# Reading a nanobody interface on a uPAR/Ly6 domain protein

The target is a uPAR/Ly6 domain-containing protein from a placental mammal, and the sequence may cover just one domain. The binder is a 125-residue nanobody.

Target sequence: MRGQEQILEKIASKCYFSASTGDELSVDDRHLPEIIQCRTCHIQFPREKCSRGRGLCIAVKEEACTTGKIFKNDGTLWLTFRGCLKNCANVNNIKWSVYLVNFRCCRSHDLCNEDI

Starting nanobody: QVQLVESGGGSVQAGGSLRLSCAASGRNSGFEIVAWFRQAPGKERENVAVIAWDKDRTYYAESVKGRFTISRDNAKNTVYLQMNSLKPEDTAVYYCAAEERLAGPGIGGISIYYWGQGTQVTVSS

In silico complex, binder last:
């Protein structure tokens, strides 16, 4: 097993933690589905398919599908990750070590985070 | 090795009922959450119902609310989907799926890790 992958999983896990402590998403749309399915991917390098952790998660009330992108300090994309996130909010430039992380959230339809 | 086995599928006329079962075996002590999915021909697989780690919390797709009931038998390690008032649009292969919950504060959702082989439900006219 490559230690590089274990390090990347810890980084992605910490990015989920940072996003989950952000502002609570408030949505006043009574027509949003009670459950949706979202794409999971723990590690995806630019222009590649998901390297590790490809699957599905189910987002329930107050949760959403998310896509997170981790940028190096020179602005280049390093990693993308996808999953379900409680209190998901669209947030740019969350600082994590030398990296910047952007989150996008959607809840409109199954697998909506594949396009964001 | 973990196995999920669905049963109870079959053919029924519109308005009828079926009860699906999902029995878990193997190293399944961590499977407190089960979901039912379905896939009709030419369509993507969709989540139908969820029973969470707290069995008082159940969730349903809008298309089945009031008609389907998900439940759990703690002694048999089995989850059921009671399907009433069946419609032709309920025709699909039904899959049970079991979760592995992601750890950490604020992480949401129910990660699907295990799938059964599926059971066919056909609802005529």
């Amino acid at each position: 097993m490559r230690g590089q992958e274990q390090i990347l999983e810890k980084i992605a896990s910490k990015c989920y933690f940072s996003a989950s402590t952000g502002d609570e998403l408030s949505v006043d749309d009574r027509h949003l589905p009670e459950i949706i399915q979202c794409r999971t991917c723990h590690i995806q390098f630019p222009r590649e398919k998901c390297s590790r952790g490809r699957g599905l998660c189910i987002a329930v009330k107050e949760e959403a599908c998310t896509t997170g992108k981790i940028f190096k300090n020179d602005g280049t994309l390093w990693l993308t990750f996808r999953g379900c996130l409680k209190n998901c909010a669209n947030v740019n430039n969350i600082k994590w070590s030398v990296y910047l992380v952007n989150f996008r959230c959607c809840r409109s339809h199954d697998l909506c985070n594949e396009d964001i | 090795q973990v196995q999920l086995v669905e049963s109870g599928g079959g053919s029924v006329q519109a308005g009828g009922s079926l009860r699906l079962s999902c029995a878990a075996s193997g190293r399944n002590s961590g499977f407190e959450i089960v979901a039912w999915f379905r896939q009709a021909p030419g369509k993507e697989r969709e989540n139908v119902a969820v029973i969470a780690w707290d069995k008082d919390r159940t969730y349903y797709a809008e298309s089945v609310k009031g008609r389907f009931t998900i439940s759990r038998d703690n002694a048999k390690n089995t989850v059921y989907l009671q399907m009433n008032s069946l419609k032709p649009e309920d025709t699909a292969v039904y899959y049970c799926a079991a979760e592995e919950r992601l750890a950490g504060p604020g992480i949401g959702g129910i990660s699907i890790y295990y799938w059964g082989q599926g059971t066919q439900v056909t609802v005529s006219s």

Residues are numbered sequentially along each chain, without an antibody numbering scheme. The site centers on a target strand running through Leu56, Cys57 and Ile58, with neighboring strands, loops and a helix around it. The nanobody initially meets that strand with framework residues, CDR2 and the backbone of CDR3.

Every structure and binding effect described here comes from computation rather than experiment. Each variant is built on, and compared with, the best design so far, called the template.

## CDR3 along the central strand

We begin with L102F, A103T, I110R and S111A, and in a word the predicted binding is better. Binder Ile110 makes a backbone hydrogen bond to target Ile58. Arg110 still bonds to that backbone and adds a salt bridge to target Glu63. The pose shifts, and binder Glu99 also reaches the Ile58 backbone. Phe102 and Thr103 make no steady contact, while Ala111 only grazes the strand. The charge pair is a plausible source of the gain, though it is not isolated. This variant becomes the template.

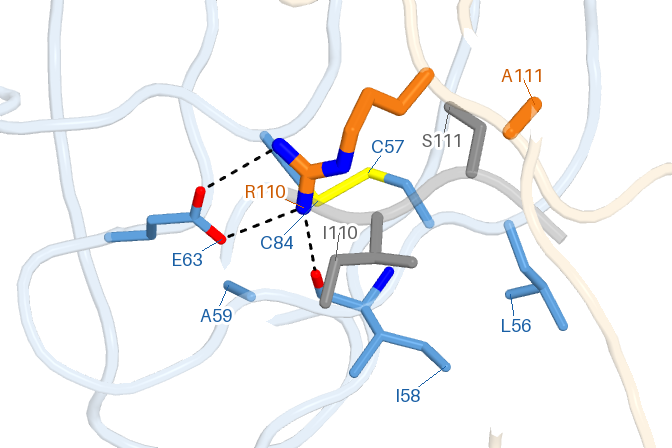
I110R and S111A near target Leu56, Cys57, Ile58 and Glu63, with old side chains gray, new ones orange and target residues blue. These views use one predicted model apiece and draw its polar contacts as dashes; some don't hold up in repeat predictions, and the text doesn't count them.

For F102L, T103K, P105F and I112L, the computed binding call is improved. Binder Pro105 rests against target Glu9, whereas Phe105 lies against target His42 and Arg52, both good partners for an aromatic ring. Leu112 keeps the backbone bond to target Leu56 and now contacts its side chain as well as Ile58. Elsewhere, binder Ile107 reaches target Leu85, and Gly108 bonds to target His42. Positions 102 and 103 stay out of contact. The broader packing probably helps, and all four substitutions enter the template.

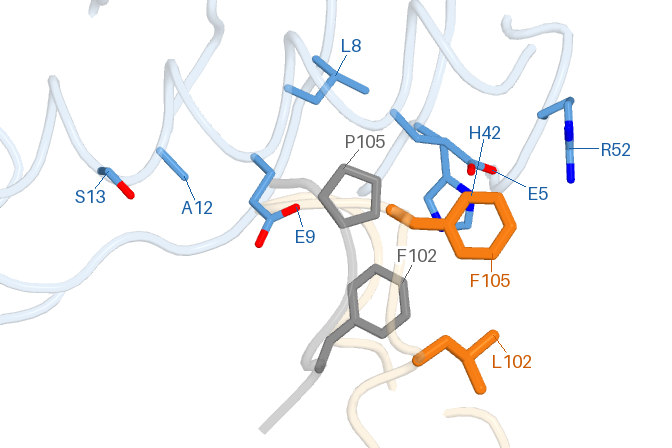
P105F and F102L, with target Glu5, Glu9, His42 and Arg52.

## CDR2 and the hydrophobic patch

The takeaway for V50Q is that predicted binding deteriorates sharply. Binder Val50 sits against target Ile35 and Ile58, and with glutamine the complex cannot be placed reliably. A longer, polar side chain is probably a poor fit between these hydrocarbon groups. The template keeps valine.

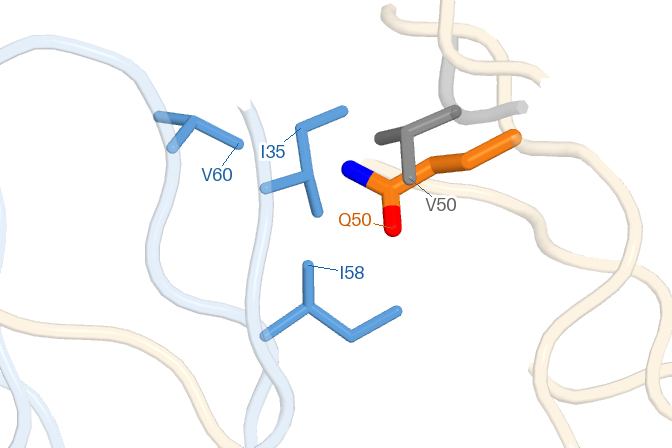
V50Q beside target Ile35, Ile58 and Val60.

The I33V, V50R, G108E and G109W variant looks like a large step backward in the model, with no dependable pose. In the template, binder Ile33 only skims target Ile58 and Val60, while Gly108 and Gly109 lie by target His42. Arginine would bring charge into the hydrophobic patch, and glutamate and tryptophan add bulk where there was none. We cannot separate these effects, and none of the changes is kept.

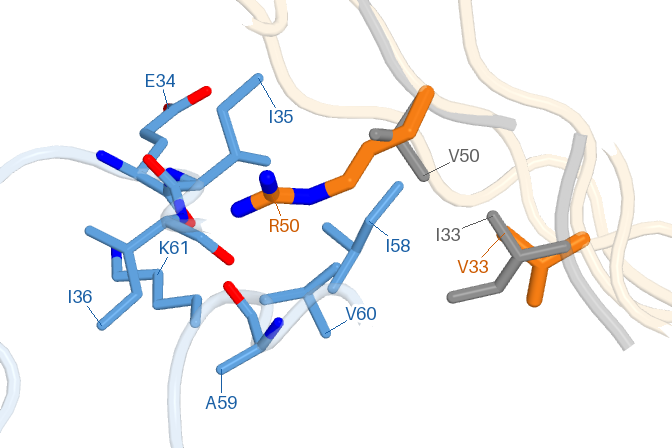
V50R and I33V on the template's pose, near target Ile35, Ile58 and Val60.

The predicted verdict on V50I, G104R, I107F and A111W is much worsened binding, again without a reliable complex. Binder Ile107 normally nestles among target Ala12, Phe81, Gly83, Leu85 and Phe103, while Gly104 and Ala111 make only glancing contact. Every substitution enlarges a side chain, so crowding is a reasonable guess, even where the chemistry remains hydrophobic. The template stands.

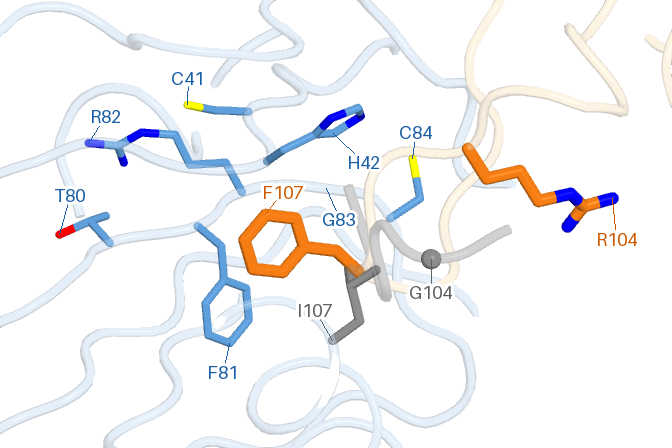
I107F and G104R on the template's pose, with target His42, Phe81, Arg82 and Gly83.

Summed up briefly, V50T, I107M, L112F and Y113H are predicted to be far worse. No trustworthy pose emerges, so we reason from the old contacts. Threonine resembles valine in shape but offers a hydroxyl to the target's isoleucines. Methionine and phenylalanine reshape the binder's contacts with the Phe81 pocket and Leu56, respectively, while binder Tyr113 had only brushed target His42. The set is dropped with no single cause identified.

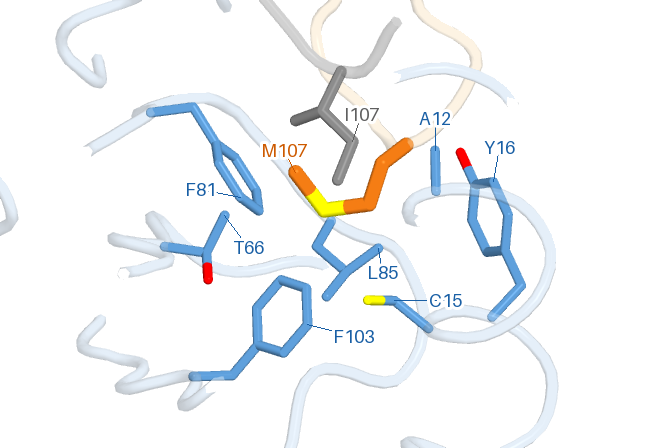
I107M among target Ala12, Tyr16, Phe81, Leu85 and Phe103.

For Y59R, the computed call is greatly weakened binding. Binder Tyr59 lies across target Ile35, Val60 and Lys61. Arginine retains Ile35, bonds to its backbone and forms a salt bridge with target Asp110. However, the pose shifts: binder Phe37 trades target Gln37 and Ile58 for Leu56, and binder Asn47 leaves Ile35. The new salt bridge apparently cannot repay the disturbed packing, so tyrosine stays.

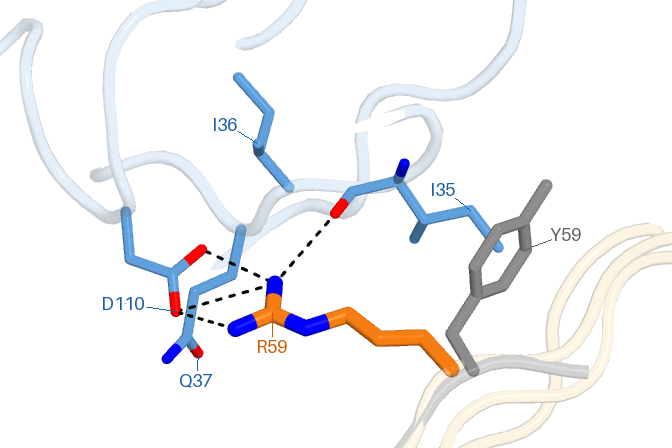
Y59R, with the old binder overlaid on the new pose, near target Ile35, Gln37 and Asp110.

## The CDR3 tip and its pocket

With E99Q, F105Y, I107L and A111L, the takeaway is a steep fall in predicted binding. Binder Gln99 loses the bond to target Ile58, and Tyr105 leaves target His42 and Arg52. Leu107 moves from the pocket to the target helix at Ala12, Ser13 and Tyr16. Leu111 gains a backbone bond to His42, but binder Gly108, Arg110 and Leu112 lose their hydrogen bonds. Even conservative-looking changes can together unseat a loop, and these are not retained.

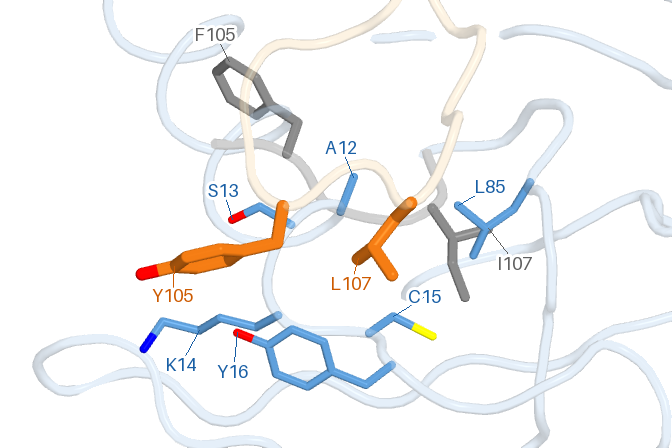
I107L and F105Y, with target Ala12, Ser13, Tyr16 and Leu85.

The V50A, F105T, G108P and R110L variant looks like a major setback in the prediction. Binder Ala50 hardly reaches target Ile35, and Thr105 gives up the ring's contacts. In a shifted pose, Pro108 meets target Gly83 and Leu85, while binder Ile107 loses Phe81 and Gly83. Leu110 touches target His42 but cannot form the salt bridge, and binder Glu99 now sits near the like-charged target Glu63. Lost packing and charge repulsion may both contribute, and the template is unchanged.

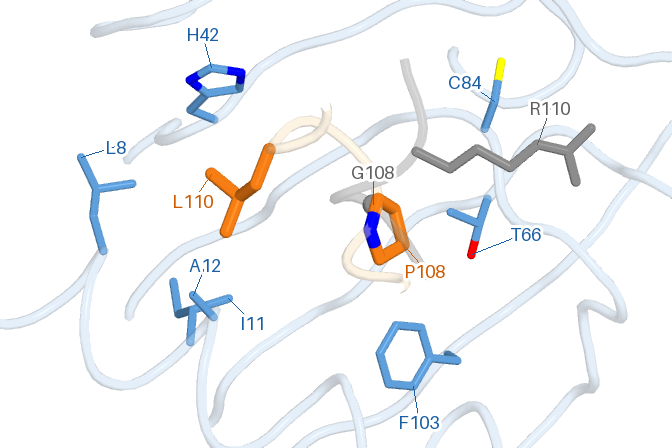
R110L and G108P, with target Ala12, His42, Cys84 and Phe103.

The verdict on G108D in the binder is that modelled binding worsens severely. Gly108 hydrogen-bonds through its backbone to target His42, and aspartate leaves no credible pose. The loop may depend on glycine's small size or unusual backbone freedom, so we keep it.

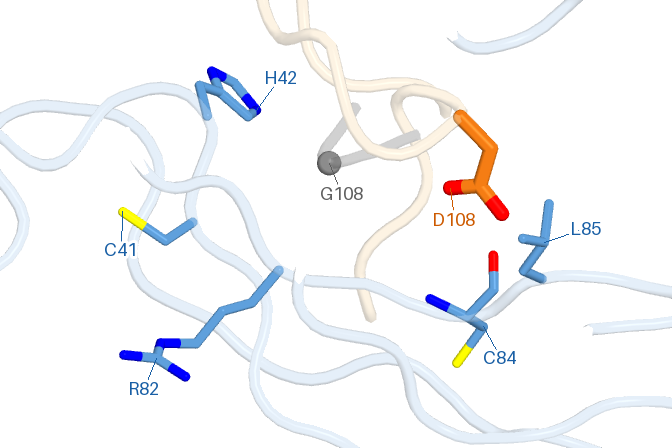
G108D on the template's pose, near target Cys41, His42 and Arg82.

Put briefly, the prediction for G108A is far worse. Binder Ala108 preserves the bond to target His42 and adds packing against it, while binder Tyr59 gains target Glu34. These contacts do not explain the loss. Since a neutral methyl group is enough to cause it, backbone strain is a plausible explanation. Glycine remains.

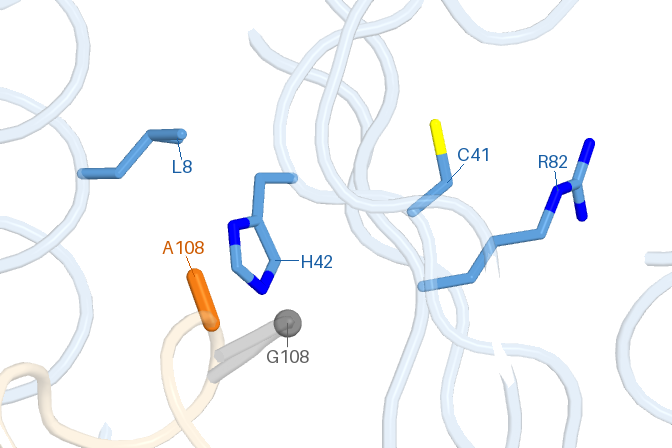
G108A beside target Leu8, Cys41, His42 and Arg82.

## The flanks of CDR3, and CDR1

For F105L, G109I, A111F and L112Y, the predicted call is strongly weakened, and the complex has no reliable arrangement. The binder loses its aromatic ring against target His42 and Arg52. It also gains bulk at Gly109 and Ala111, which lightly touched the target, and at Leu112, which bonded to target Leu56. A light contact need not mean that there is room to fill. The template stays as it is.

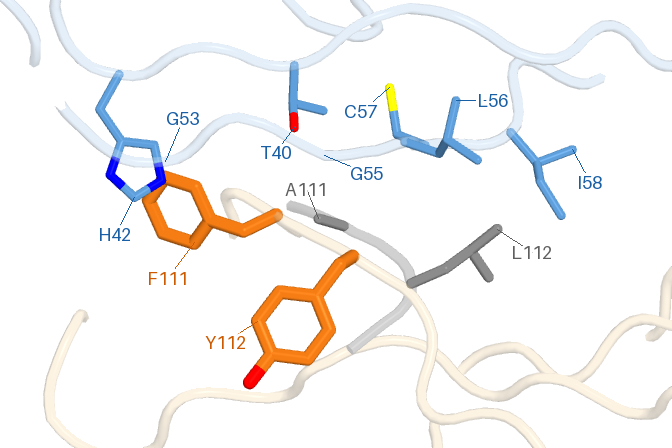
A111F and L112Y on the template's pose, with target Thr40, Leu56, Cys57 and Ile58.

The takeaway for E99D, G108Q, A111V and Y113H is that computed binding deteriorates. The shorter binder Asp99 loses the bond to target Ile58, and Gln108 meets target Tyr16 instead of bonding to His42. Val111 remains a marginal contact, His113 has none that lasts, and binder Ile107 loses target Gly83 and Phe103. The loss is milder than with G108A alone, so side-chain size at 108 cannot be the whole story. This variant is also set aside.

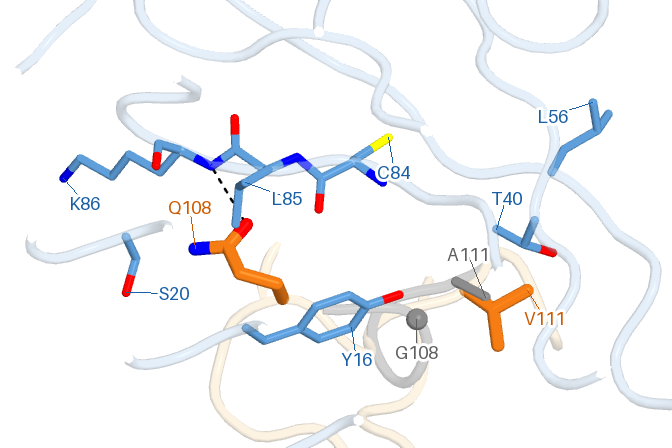
G108Q and A111V, with target Tyr16, Thr40, Leu56 and Leu85.

The F31I, G104I, R110N and L112I variant looks, by prediction, like a long step backward, with no convincing pose. Binder Phe31 had no steady contact, and Gly104 just grazed target Glu5. Asparagine cannot reproduce the salt bridge from Arg110 to target Glu63. Isoleucine at 112 was present in earlier templates that did dock, so it is unlikely to be the sole cause. Nothing is carried forward.

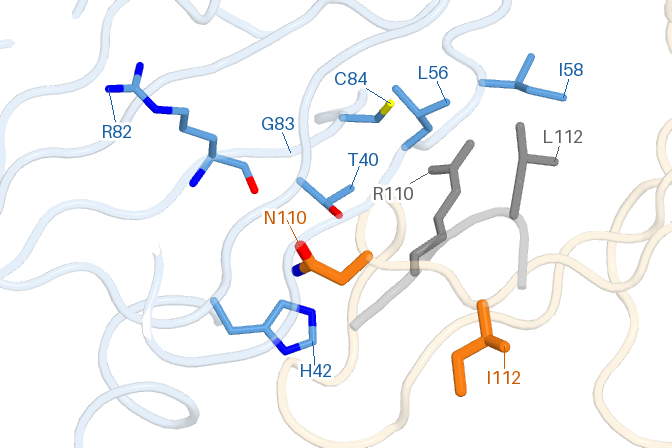
R110N and L112I near target Thr40, His42, Leu56 and Ile58.

The modelled verdict on F105W, I107K, G108P and Y113M is greatly worsened binding, with the placement uncertain. Lysine would put a charge into the hydrophobic pocket by target Phe81, and proline restricts the backbone that bonds to target His42. Tryptophan enlarges the ring beside that histidine, while methionine replaces a marginal contact. The first two seem the likeliest causes, and we keep the template.

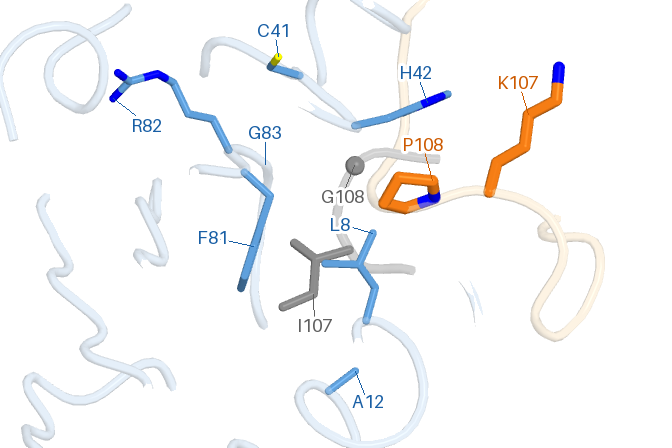
I107K and G108P on the template's pose, with target Ala12, His42, Phe81 and Gly83.

In a word, N28T is predicted to be better. Neither asparagine nor threonine at this binder CDR1 position contacts the target steadily, so the interface offers no explanation. An indirect effect on loop shape is possible. This variant becomes the template.

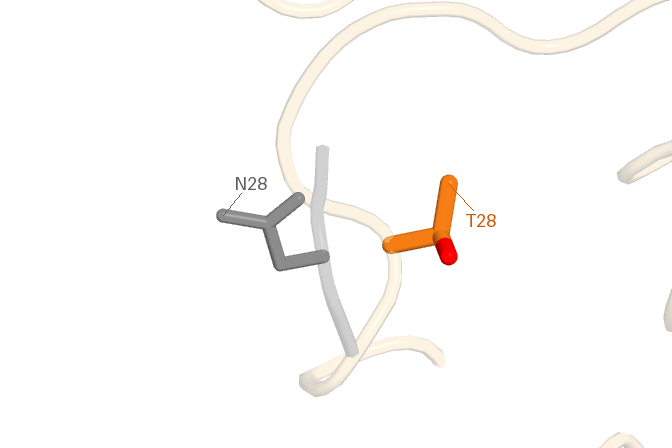
N28T, with no target residue close enough to draw.

For G104Q, F105Y, G106R and R110S, the computed call is far weaker binding, without a dependable complex. In the template, binder Gly104 skims target Glu5 and Glu9, Phe105 contacts Glu5, His42 and Arg52, and Gly106 bonds through its backbone to Glu9. Arginine might seem suited to this acidic helix, but the variant replaces two flexible glycines and also removes the salt bridge to target Glu63. It is not adopted.

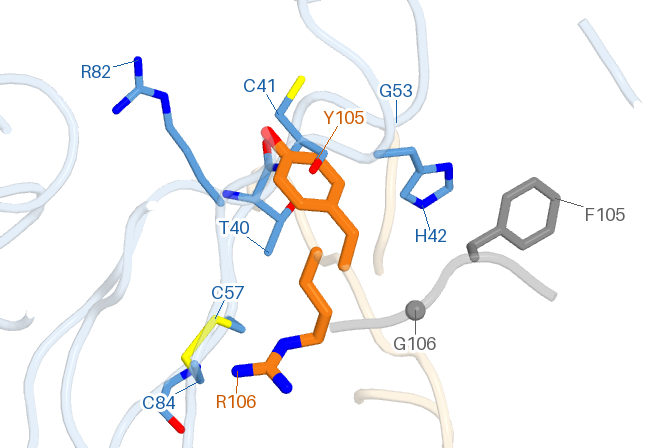
F105Y and G106R on the template's pose, with target Thr40, His42, Ile58 and Arg82.

## The interface as a whole

The best design carries N28T, A103K, P105F, I110R, S111A and I112L, with position 102 back at leucine. Its predicted binding is far better than the starting nanobody's, and the modelled interface is moderately confident.

Final nanobody: QVQLVESGGGSVQAGGSLRLSCAASGRTSGFEIVAWFRQAPGKERENVAVIAWDKDRTYYAESVKGRFTISRDNAKNTVYLQMNSLKPEDTAVYYCAAEERLKGFGIGGRALYYWGQGTQVTVSS

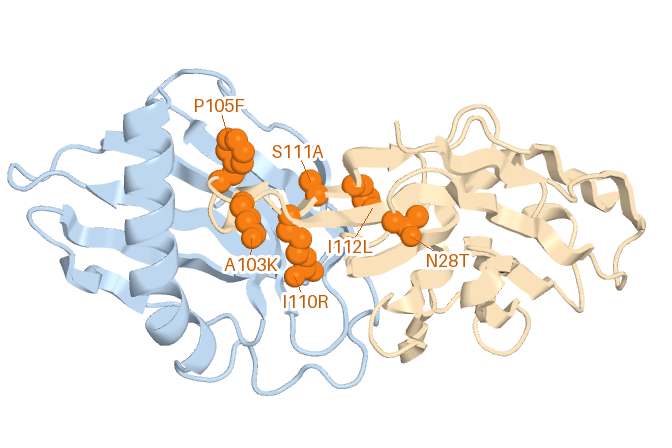
The whole final complex, with the target pale blue, the binder pale orange and side chains that differ from the start as orange spheres.

The predictions favor hydrophobic cover for the target's Ile35, Ile58 and Val60 patch, with a compact valine at binder position 50 and tyrosine at 59, supported by framework Phe37 and Asn47. Along the central strand, they favor binder Leu112 against target Leu56, Glu99 and Arg110 bonding to the Ile58 backbone, and a positive charge at 110 facing target Glu63. Binder Lys65 supplies another charge pair, with target Glu34.

At the CDR3 tip, the favored arrangement has Phe105 against target His42 and Arg52, Ile107 in the pocket by Phe81, Leu85 and Phe103, and glycine at 108. Single substitutions directly support the choices at 50, 59 and 108, and the unexplained threonine at 28; the rest are inferred from contacts and grouped changes. The predictions argue against polar groups in the hydrophobic patch, added bulk at the loop's glycines or Ala111, and new salt bridges that come at the cost of established packing.